The target is a type II toxin-antitoxin system VapC family toxin from Isoptericola.

Target sequence: MTAVVDASILAEYLVGSDAGMTARRHFAAHDSDLHAPDHAFIEVMTVLRGWDLGGHVPSARLGSALEDLSIVPLRRWPVDRLRGRIWALRQNISAYDAGYIALAEQLDASLLTADRHLERAAERFSPCAVELIAASTGR

Starting nanobody, numbered sequentially along the chain: QVQLQESGGGLVQAGGSLRLSCAASGSSISNMLLGWYRQAPGKQRELVAVILGGRINYADSVKGRFTISRDNAKNTVYLQMDSLRPEDTAVYYCNAFDINSDEPGYWGQGTQVTVSS

Predicted structure:
């Protein structure tokens, strides 16, 4: 079964948090067939930056997470192909969140996230399956 | 290119039922994301129900009362509306989106549903 990952769960995975360890098991359950839209990569760096500035994760571990991001076996998708569906969702869902949902719809994939707001948006406005893993970093 | 035509709207008493139909022409809808939306006067258009393959989702306000379905052989999507309330009064729109395309989705012209108390 194919999975789409968002920035929240990908960041947890990269730093090896408790949520990241849980995510590893979920990834294995999807045969490690992982996908993300390209904007996930900017959002991951935004999450990691916030953890650095907030003192939640040691800087050395964040540096390692950035290196690991470049080698995660993750298929990347251009956002432009998703623009019609993102626009269709605009009344209820941010463009960032809609990108994850649109990709999950296109791939008939489960959406894996640590972000309750994204999980709720998907449950309310999309038929895609959603798997919420409780965040453990940055409380 | 897909053209959508809604039908089945009308006036119904609270507690009643209606079945909306959305007939598609131009292309098959079998692999499309299909949905019903509604817009009450002075309000934004809101999602009512969506279907993609075997997966279905409903707005909280209609869950348990409305059922989306489709008949691929007739190239038609349906909305069965039971236990109707005055709050369900709106123009109902059918939407079809080819998830493998970067084109905007297709919309019908809408059908009015009015629920009297």
């Amino acid at each position: 079964m194919t999975a789409v990952v968002d920035a929240s769960i990908l960041a947890e995975y990269l730093v090896g948090s408790d949520a990241g360890m849980t995510a590893r098991r979920h990834f294995a359950a999807h045969d490690s067939d992982l996908h993300a839209p390209d904007h996930a990569f900017i959002e991951v760096m935004t999450v990691l930056r916030g953890w650095d500035l907030g003192g939640h994760v040691p800087s050395a571990r964040l540096g390692s997470a950035l290196e690991d991001l470049s080698i995660v076996p993750l298929r990347r998708w251009p956002v432009d192909r998703l623009r019609g569906r993102i626009w269709a969702l605009r009344q209820n869902i941010s463009a960032y969140d809609a990108g994850y949902i649109a990709l999950a719809e296109q791939l008939d994939a489960s959406l894996l996230t640590a972000d309750r707001h994204l999980e709720r948006a998907a449950e309310r406005f999309s038929p895609c399956a959603v798997e919420l893993i409780a965040a453990s970093t940055g409380r | 290119q897909v053209q959508l035509q809604e039908s089945g709207g009308g006036l119904v008493q609270a507690g009643g039922s209606l079945r909306l139909s959305c007939a598609a022409s131009g292309s098959s809808i079998s692999n499309m994301l299909l949905g019903w939306y509604r817009q009450a006067p002075g309000k934004q258009r809101e999602l009512v129900a969506v279907i993609l393959g075997g997966r279905i989702n409903y707005a909280d306000s209609v869950k348990g009362r409305f059922t989306i379905s489709r008949d691929n052989a007739k190239n038609t999507v349906y909305l069965q509306m039971d236990s109707l309330r005055p709050e369900d009064t709106a123009v109902y729109y059918c939407n079809a989106f080819d998830i493998n395309s970067d084109e905007p989705g297709y919309w019908g012209q809408g059908t009015q549903v009015t629920v009297s108390s």

Every structure and every outcome below was computed by a model judging its own predicted interfaces; nothing was measured in a laboratory.

## Step 1: L33K and I99Y

Next to the template, the L33K, I99Y variant was predicted to bind the target worse, so the template stayed as it was. L33 sits in the binder's CDR1 and I99 in its CDR3. The model had no trustworthy placement for the binder before or after, so no contacts could be compared. The mutations put a positive charge in place of one greasy side chain and a larger aromatic ring in place of another, but the cause of the loss remained open.

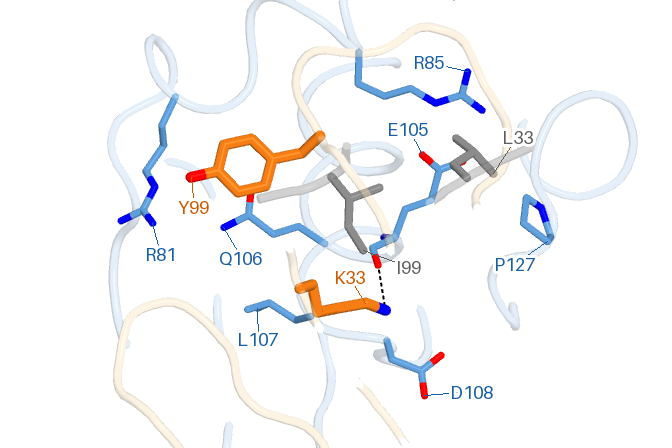
The L33K and I99Y mutations near target residues R81, R85, E105, Q106 and D108, with old side chains in gray, new ones in orange and the target's residues in blue. The close-ups each come from a single predicted structure, whose polar contacts are dashed; the text counts only contacts that most of the models share.

## Step 2: R55S and F97Y

When introduced into this binder, R55S and F97Y together were predicted to impair binding to the target, and the template was kept. R55S, in CDR2, removed a positive charge; F97Y, in CDR3, added a hydroxyl to an aromatic ring. Again neither design was placed reliably, so the contacts could not say which mutation mattered.

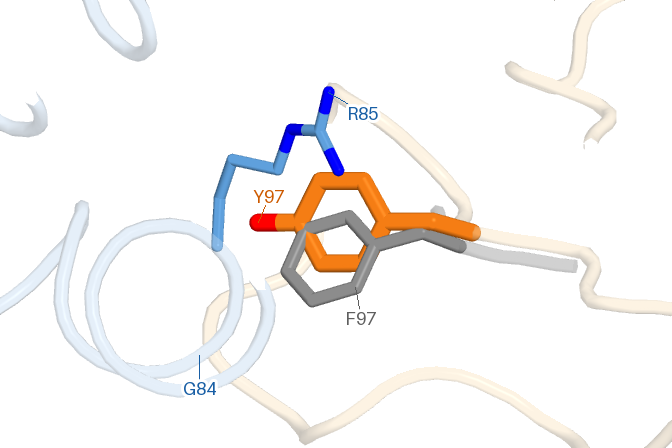
The F97Y mutation near target residues G84 and R85.

## Step 3: N57L and D102N

With N57L and D102N made, recognition of the target was predicted to improve greatly, and this double mutant became the new template. It was also the first design with a dependable predicted pose. In CDR2, L57 lay against the target's F125, S126 and P127, a largely nonpolar patch that probably suits a greasy side chain better than a polar asparagine. In CDR3, N102 rested on the target's R83. The two mutations arrived together, so their shares could not be separated.

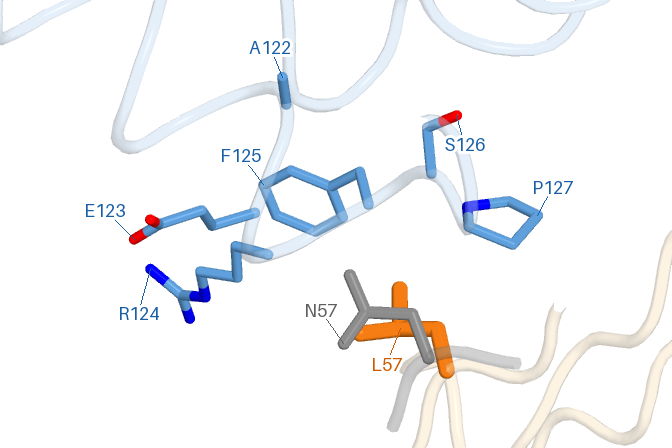
The N57L mutation beside target residues F125, S126 and P127.

## Step 4: L57S and F97W

Against the target, the L57S, F97W form was predicted to perform far worse than the template, which was retained. In the template, L57 covered the target's F125, S126 and P127, while F97 sat on G84, R85 and A88. With both changed, the model lost its confident placement. Serine is small and polar, so it probably covered the nonpolar patch poorly; tryptophan, bulkier than phenylalanine, may have contributed too.

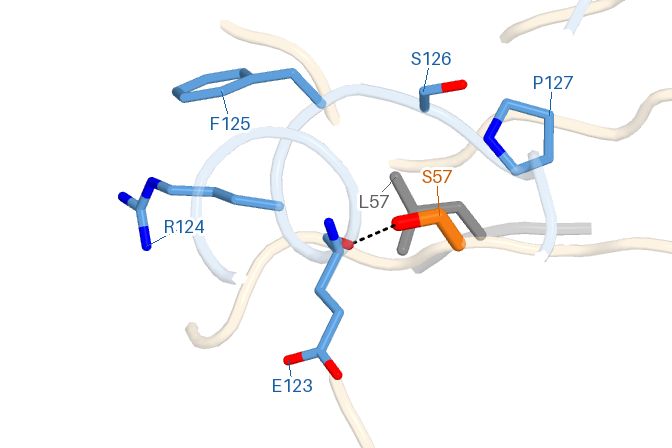
The L57S mutation beside target residues F125, S126 and P127.

## Step 5: L33T and L57N

Next to the template, the L33T, L57N variant was predicted to bind the target far worse, and it was set aside. L33 had touched the target's R85 and P127, and L57 had covered F125, S126 and P127. Both mutations exchanged a greasy side chain for a more polar one, which plausibly weakened the nonpolar contacts. No reliable pose remained to show which exchange cost more.

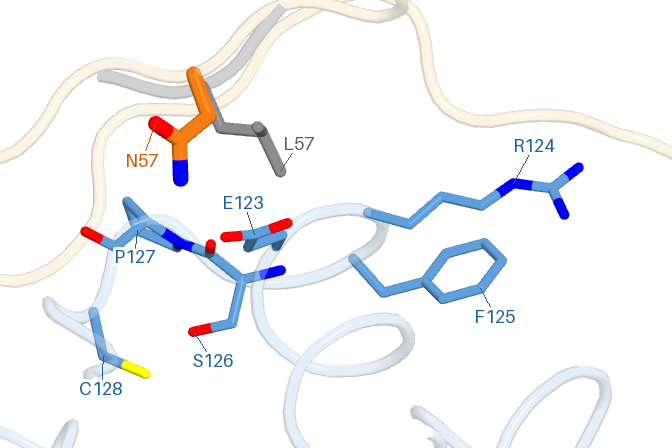
The L57N mutation, laid onto the earlier design's pose, near target residues F125, S126 and P127.

## Step 6: N100F

When introduced into this binder, N100F was predicted to improve binding to the target, and it was carried into the template. In CDR3, N100 had made only a glancing contact with the target's Q106; F100 rested firmly against it. The larger ring probably offered more surface. Nearby, the side chain of the binder's N102 gained hydrogen bonds to the backbone of the target's D80 and G84. Because N100F was made alone, the predicted gain belongs to it.

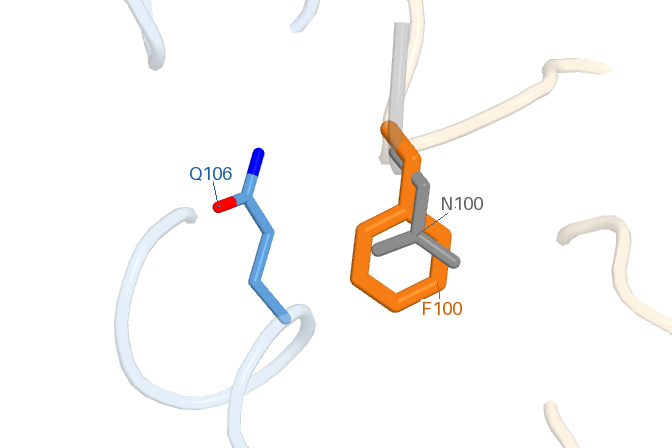
The N100F mutation against target residue Q106.

## Step 7: L52R and R55Y

With L52R and R55Y made, recognition of the target was predicted to deteriorate severely, and the template was unchanged. Both positions are in CDR2. L52 had lain against the target's E105, while R55 had formed a salt bridge with D108 and touched P127 and C128. Tyrosine carries no positive charge with which to keep that salt bridge, a likely part of the loss. The contribution of L52R could not be singled out, since the pose was no longer reliable.

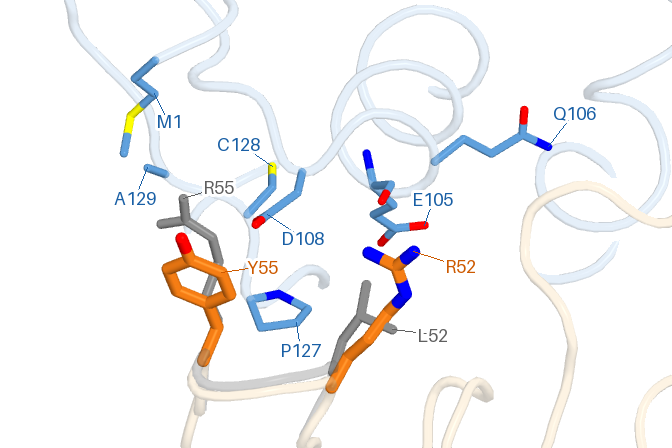
The L52R and R55Y mutations, laid onto the earlier design's pose, near target residues E105, D108, P127 and C128.

## Step 8: R55N, L57Y and F97W

Against the target, the R55N, L57Y, F97W form was predicted to perform far worse than the template, which stayed in place. Three contacts were disturbed at once: R55's salt bridge with the target's D108, L57's cover over R124 to P127, and F97's packing against G84 and R85. Asparagine is uncharged, so the salt bridge could not survive. With no dependable pose afterwards, the damage could not be divided among the three.

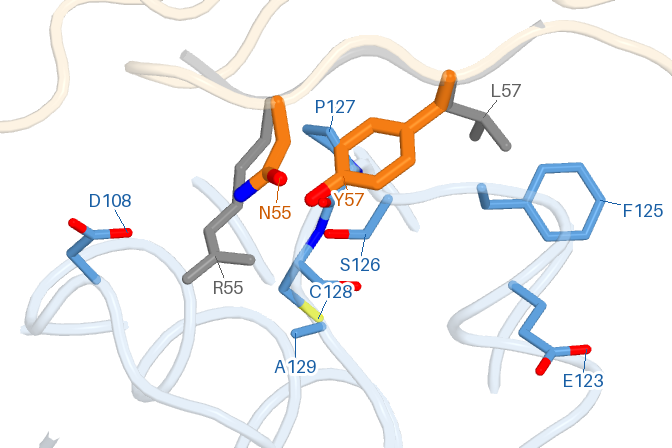
The R55N and L57Y mutations, laid onto the earlier design's pose, near target residues D108, F125, S126 and P127.

## Step 9: N31G and L57N

Next to the template, the N31G, L57N variant was predicted to bind the target far worse, and it was not carried forward. N31, in CDR1, had no lasting contact with the target, and neither did G31. N57's side chain formed hydrogen bonds to the backbone of the target's E123 and S126 and still touched P127, but the packing on R124 and F125 was gone. The new polar contacts apparently did not repay the lost nonpolar cover. N102 also lost its hydrogen bond to D80.

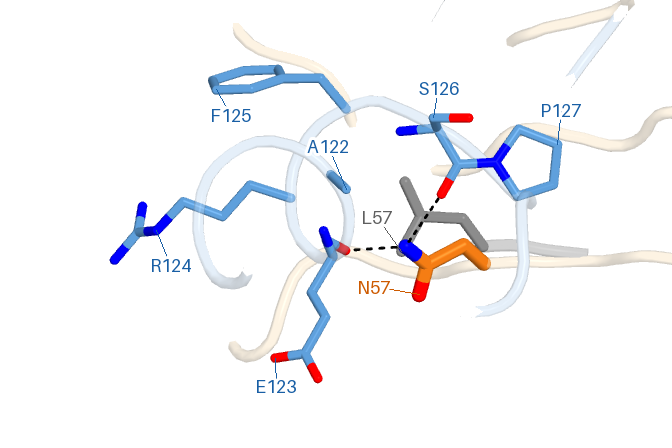
The L57N mutation near target residues E123, F125, S126 and P127.

## Step 10: L57N

When introduced into this binder, L57N alone was predicted to impair binding to the target, so leucine stayed in the template. N57 made the same contacts as in step 9: hydrogen bonds to the backbone of E123 and S126, and packing on P127, without the cover over R124 and F125. This isolates a cost for asparagine here. The drop was smaller than in step 9, which suggests that N31G had added harm, though its contacts do not show how.

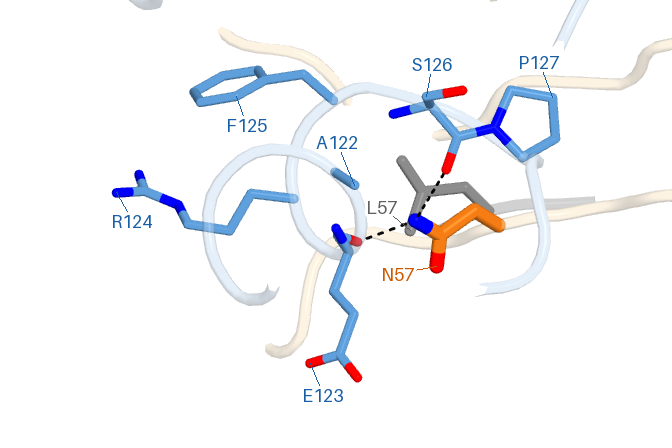
The L57N mutation, made alone, near target residues E123, F125, S126 and P127.

## Step 11: L33Q

With L33Q made, recognition of the target was predicted to deteriorate severely, and the template kept its leucine. L33 had rested on the target's R85 and P127. Glutamine is similar in length but polar, so it was probably a poorer partner for the nonpolar part of that site. The variant had no trustworthy pose, but as a single mutation it tied the loss to this position.

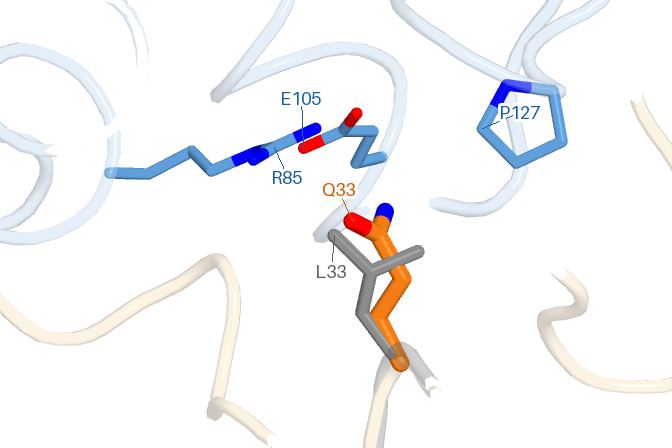
The L33Q mutation, laid onto the earlier design's pose, near target residues R85 and P127.

## Step 12: L34V, G53R and F97Q

Against the target, the L34V, G53R, F97Q form was predicted to perform better than the template, and it became the new one. In CDR2, G53 had made no steady contact; R53 formed a salt bridge with the target's D108 and a side-chain hydrogen bond to the backbone of E105. In CDR3, Q97 gave up F97's packing on G84 but gained a hydrogen bond to its backbone, and stayed against R85. V34, in CDR1, touched nothing steadily, as L34 had. Opposite charges make R53 a plausible contributor, but the three were not tested apart. The gain came even though L33 lost its contacts with R85 and P127.

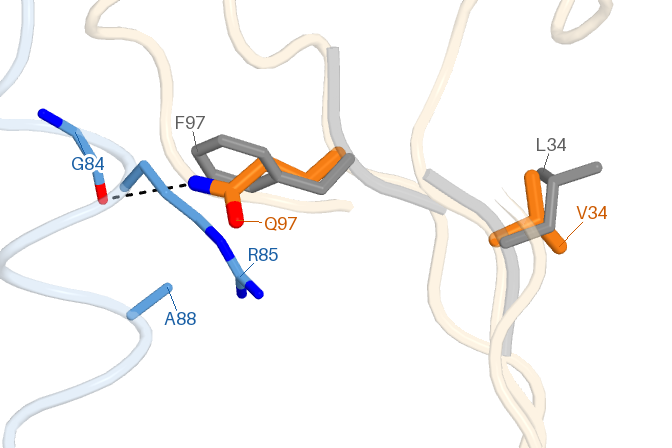
The L34V and F97Q mutations near target residues G84, R85 and A88.

## Step 13: L57H

Next to the template, the L57H variant was predicted to bind the target worse, and leucine was kept. H57 still covered F125, S126 and P127, reached R124, and formed side-chain hydrogen bonds to the backbone of E123 and R124. On contacts alone it looked richer than L57, so the list does not explain the result. One possible reason is that a polar ring fits a largely nonpolar patch less well than leucine does.

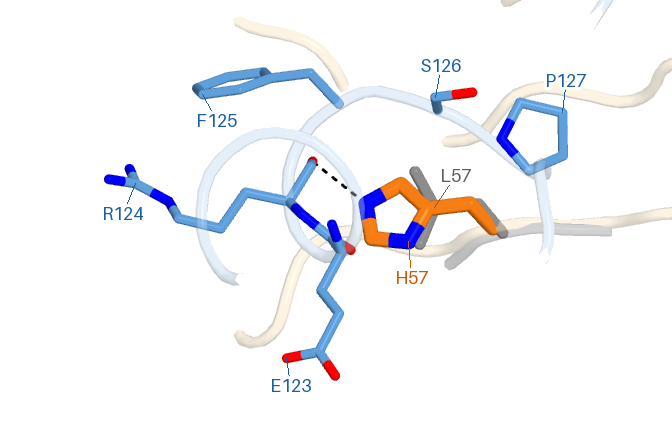
The L57H mutation near target residues E123, R124, F125, S126 and P127.

## Step 14: R55G and Q97F

When introduced into this binder, R55G and Q97F together were predicted to impair binding to the target severely, and the template was retained. Glycine has no side chain to hold R55's salt bridge with D108, and only a slight touch on P127 remained. F97 again packed on G84, R85 and A88, but without Q97's hydrogen bond to G84. The lost charge pair is a likely cause, though Q97F may have shared in the damage.

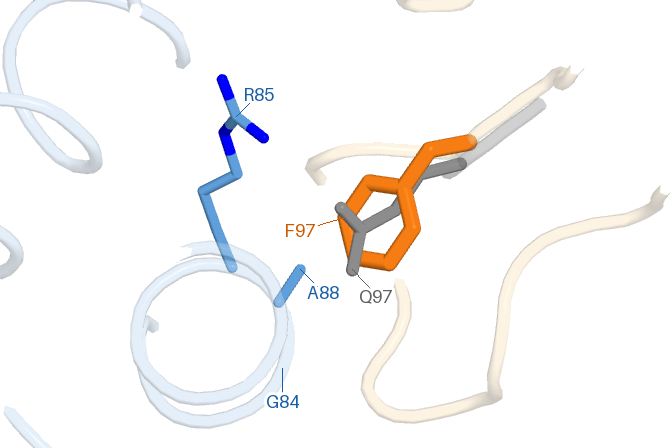
The Q97F mutation near target residues G84, R85 and A88.

## Step 15: L52I

With L52I made, recognition of the target was predicted to deteriorate severely, and L52 stayed. I52 still lay against the target's E105, so its own contact does not account for the drop. The changes appeared around it: R53 lost its salt bridge with D108, and I99 lost the hydrogen bond from its backbone to Q106. Isoleucine is as greasy as leucine but differently branched, so shape may have been the issue.

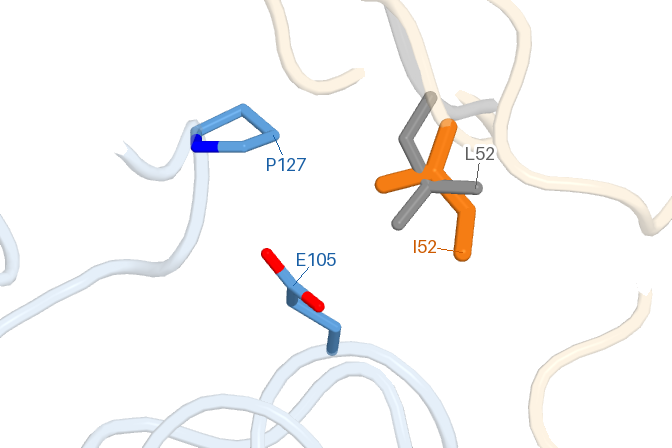
The L52I mutation near target residues E105 and P127.

## Step 16: R55Y and F100I

Against the target, the R55Y, F100I form was predicted to perform far worse than the template, which did not change. R55 had paired with D108 and touched P127; F100 had packed on Q106. Tyrosine could not replace the positive charge, and isoleucine lacks an aromatic ring. Either loss could have mattered, and without a reliable pose they could not be ranked.

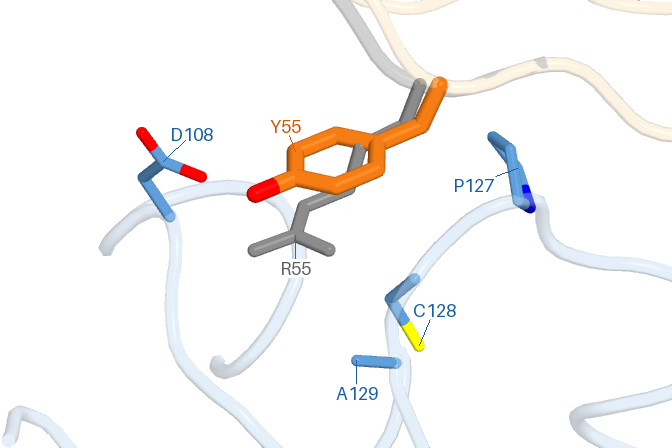
The R55Y mutation near target residues D108, P127 and C128.

## Step 17: L52V

Next to the template, the L52V variant was predicted to bind the target far worse, and it was dropped. V52 no longer reached E105 and only grazed P127. R53 lost its salt bridge with D108, and I99 its packing on Q106. Valine is shorter than leucine, which probably left the contact with E105 unfilled.

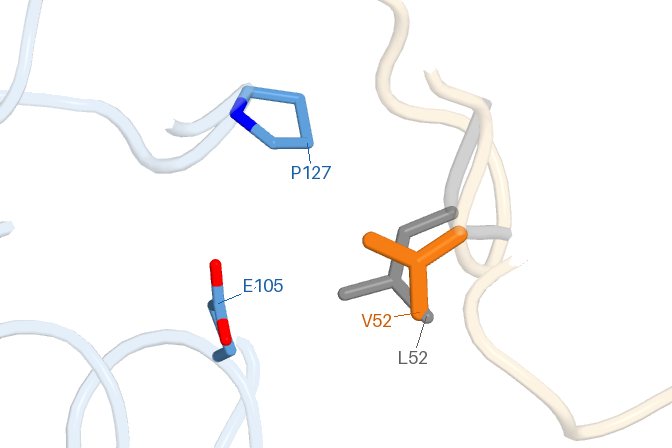
The L52V mutation near target residues E105 and P127.

## What this target wants from a binder

The best design overall was the one reached in step 12, predicted to bind far better than the starting nanobody. It carried N57L, D102N, N100F, L34V, G53R and F97Q.

Final sequence: QVQLQESGGGLVQAGGSLRLSCAASGSSISNMLVGWYRQAPGKQRELVAVILRGRILYADSVKGRFTISRDNAKNTVYLQMDSLRPEDTAVYYCNAQDIFSNEPGYWGQGTQVTVSS

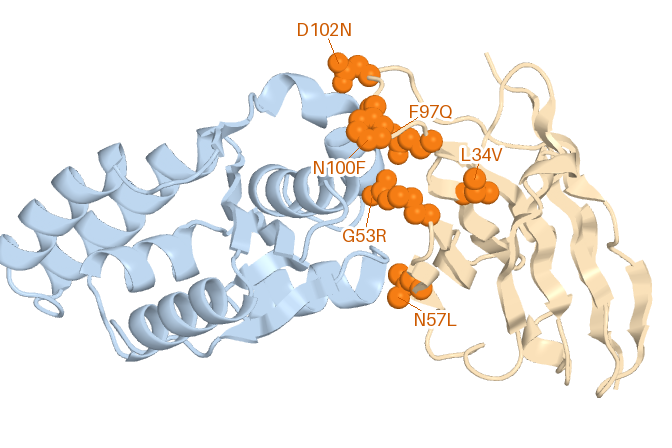
The whole predicted complex, with the target in pale blue, the binder in pale orange, and the side chains that differ from the start as orange spheres.

The predictions favored a greasy, compact side chain at binder position 57, facing the target's F125, S126 and P127. Leucine was the best residue tried; asparagine and histidine each cost binding when tested alone, even while forming hydrogen bonds. Serine and tyrosine appeared only in losing combinations.

Position 52 also favored leucine, set against E105. Isoleucine and valine, each tested alone, were both far worse, so being greasy was not enough. Position 33 favored leucine too: glutamine alone was far worse, although L33 made no steady contact in the final pose.

Near the acidic D108, the predictions favored positive charge. R55 paired with it, and every replacement tried lost, though always alongside another mutation. R53 joined the same acid in a winning set, so its own share is unproven.

In CDR3, phenylalanine at position 100, against Q106, was favored on its own evidence. Q97, which bonded to the backbone of G84, and N102, which did the same and rested on R83, both came with other mutations and deserve less certainty. I99 met E105 and Q106, but its only replacement, tyrosine, was tried alongside L33K before any reliable pose existed.

For this target, then, the predictions advise against polar side chains at 57, against reshaping the leucine at 52, and against giving up the positive charge at 55. They also warn that extra hydrogen bonds need not make up for lost nonpolar cover.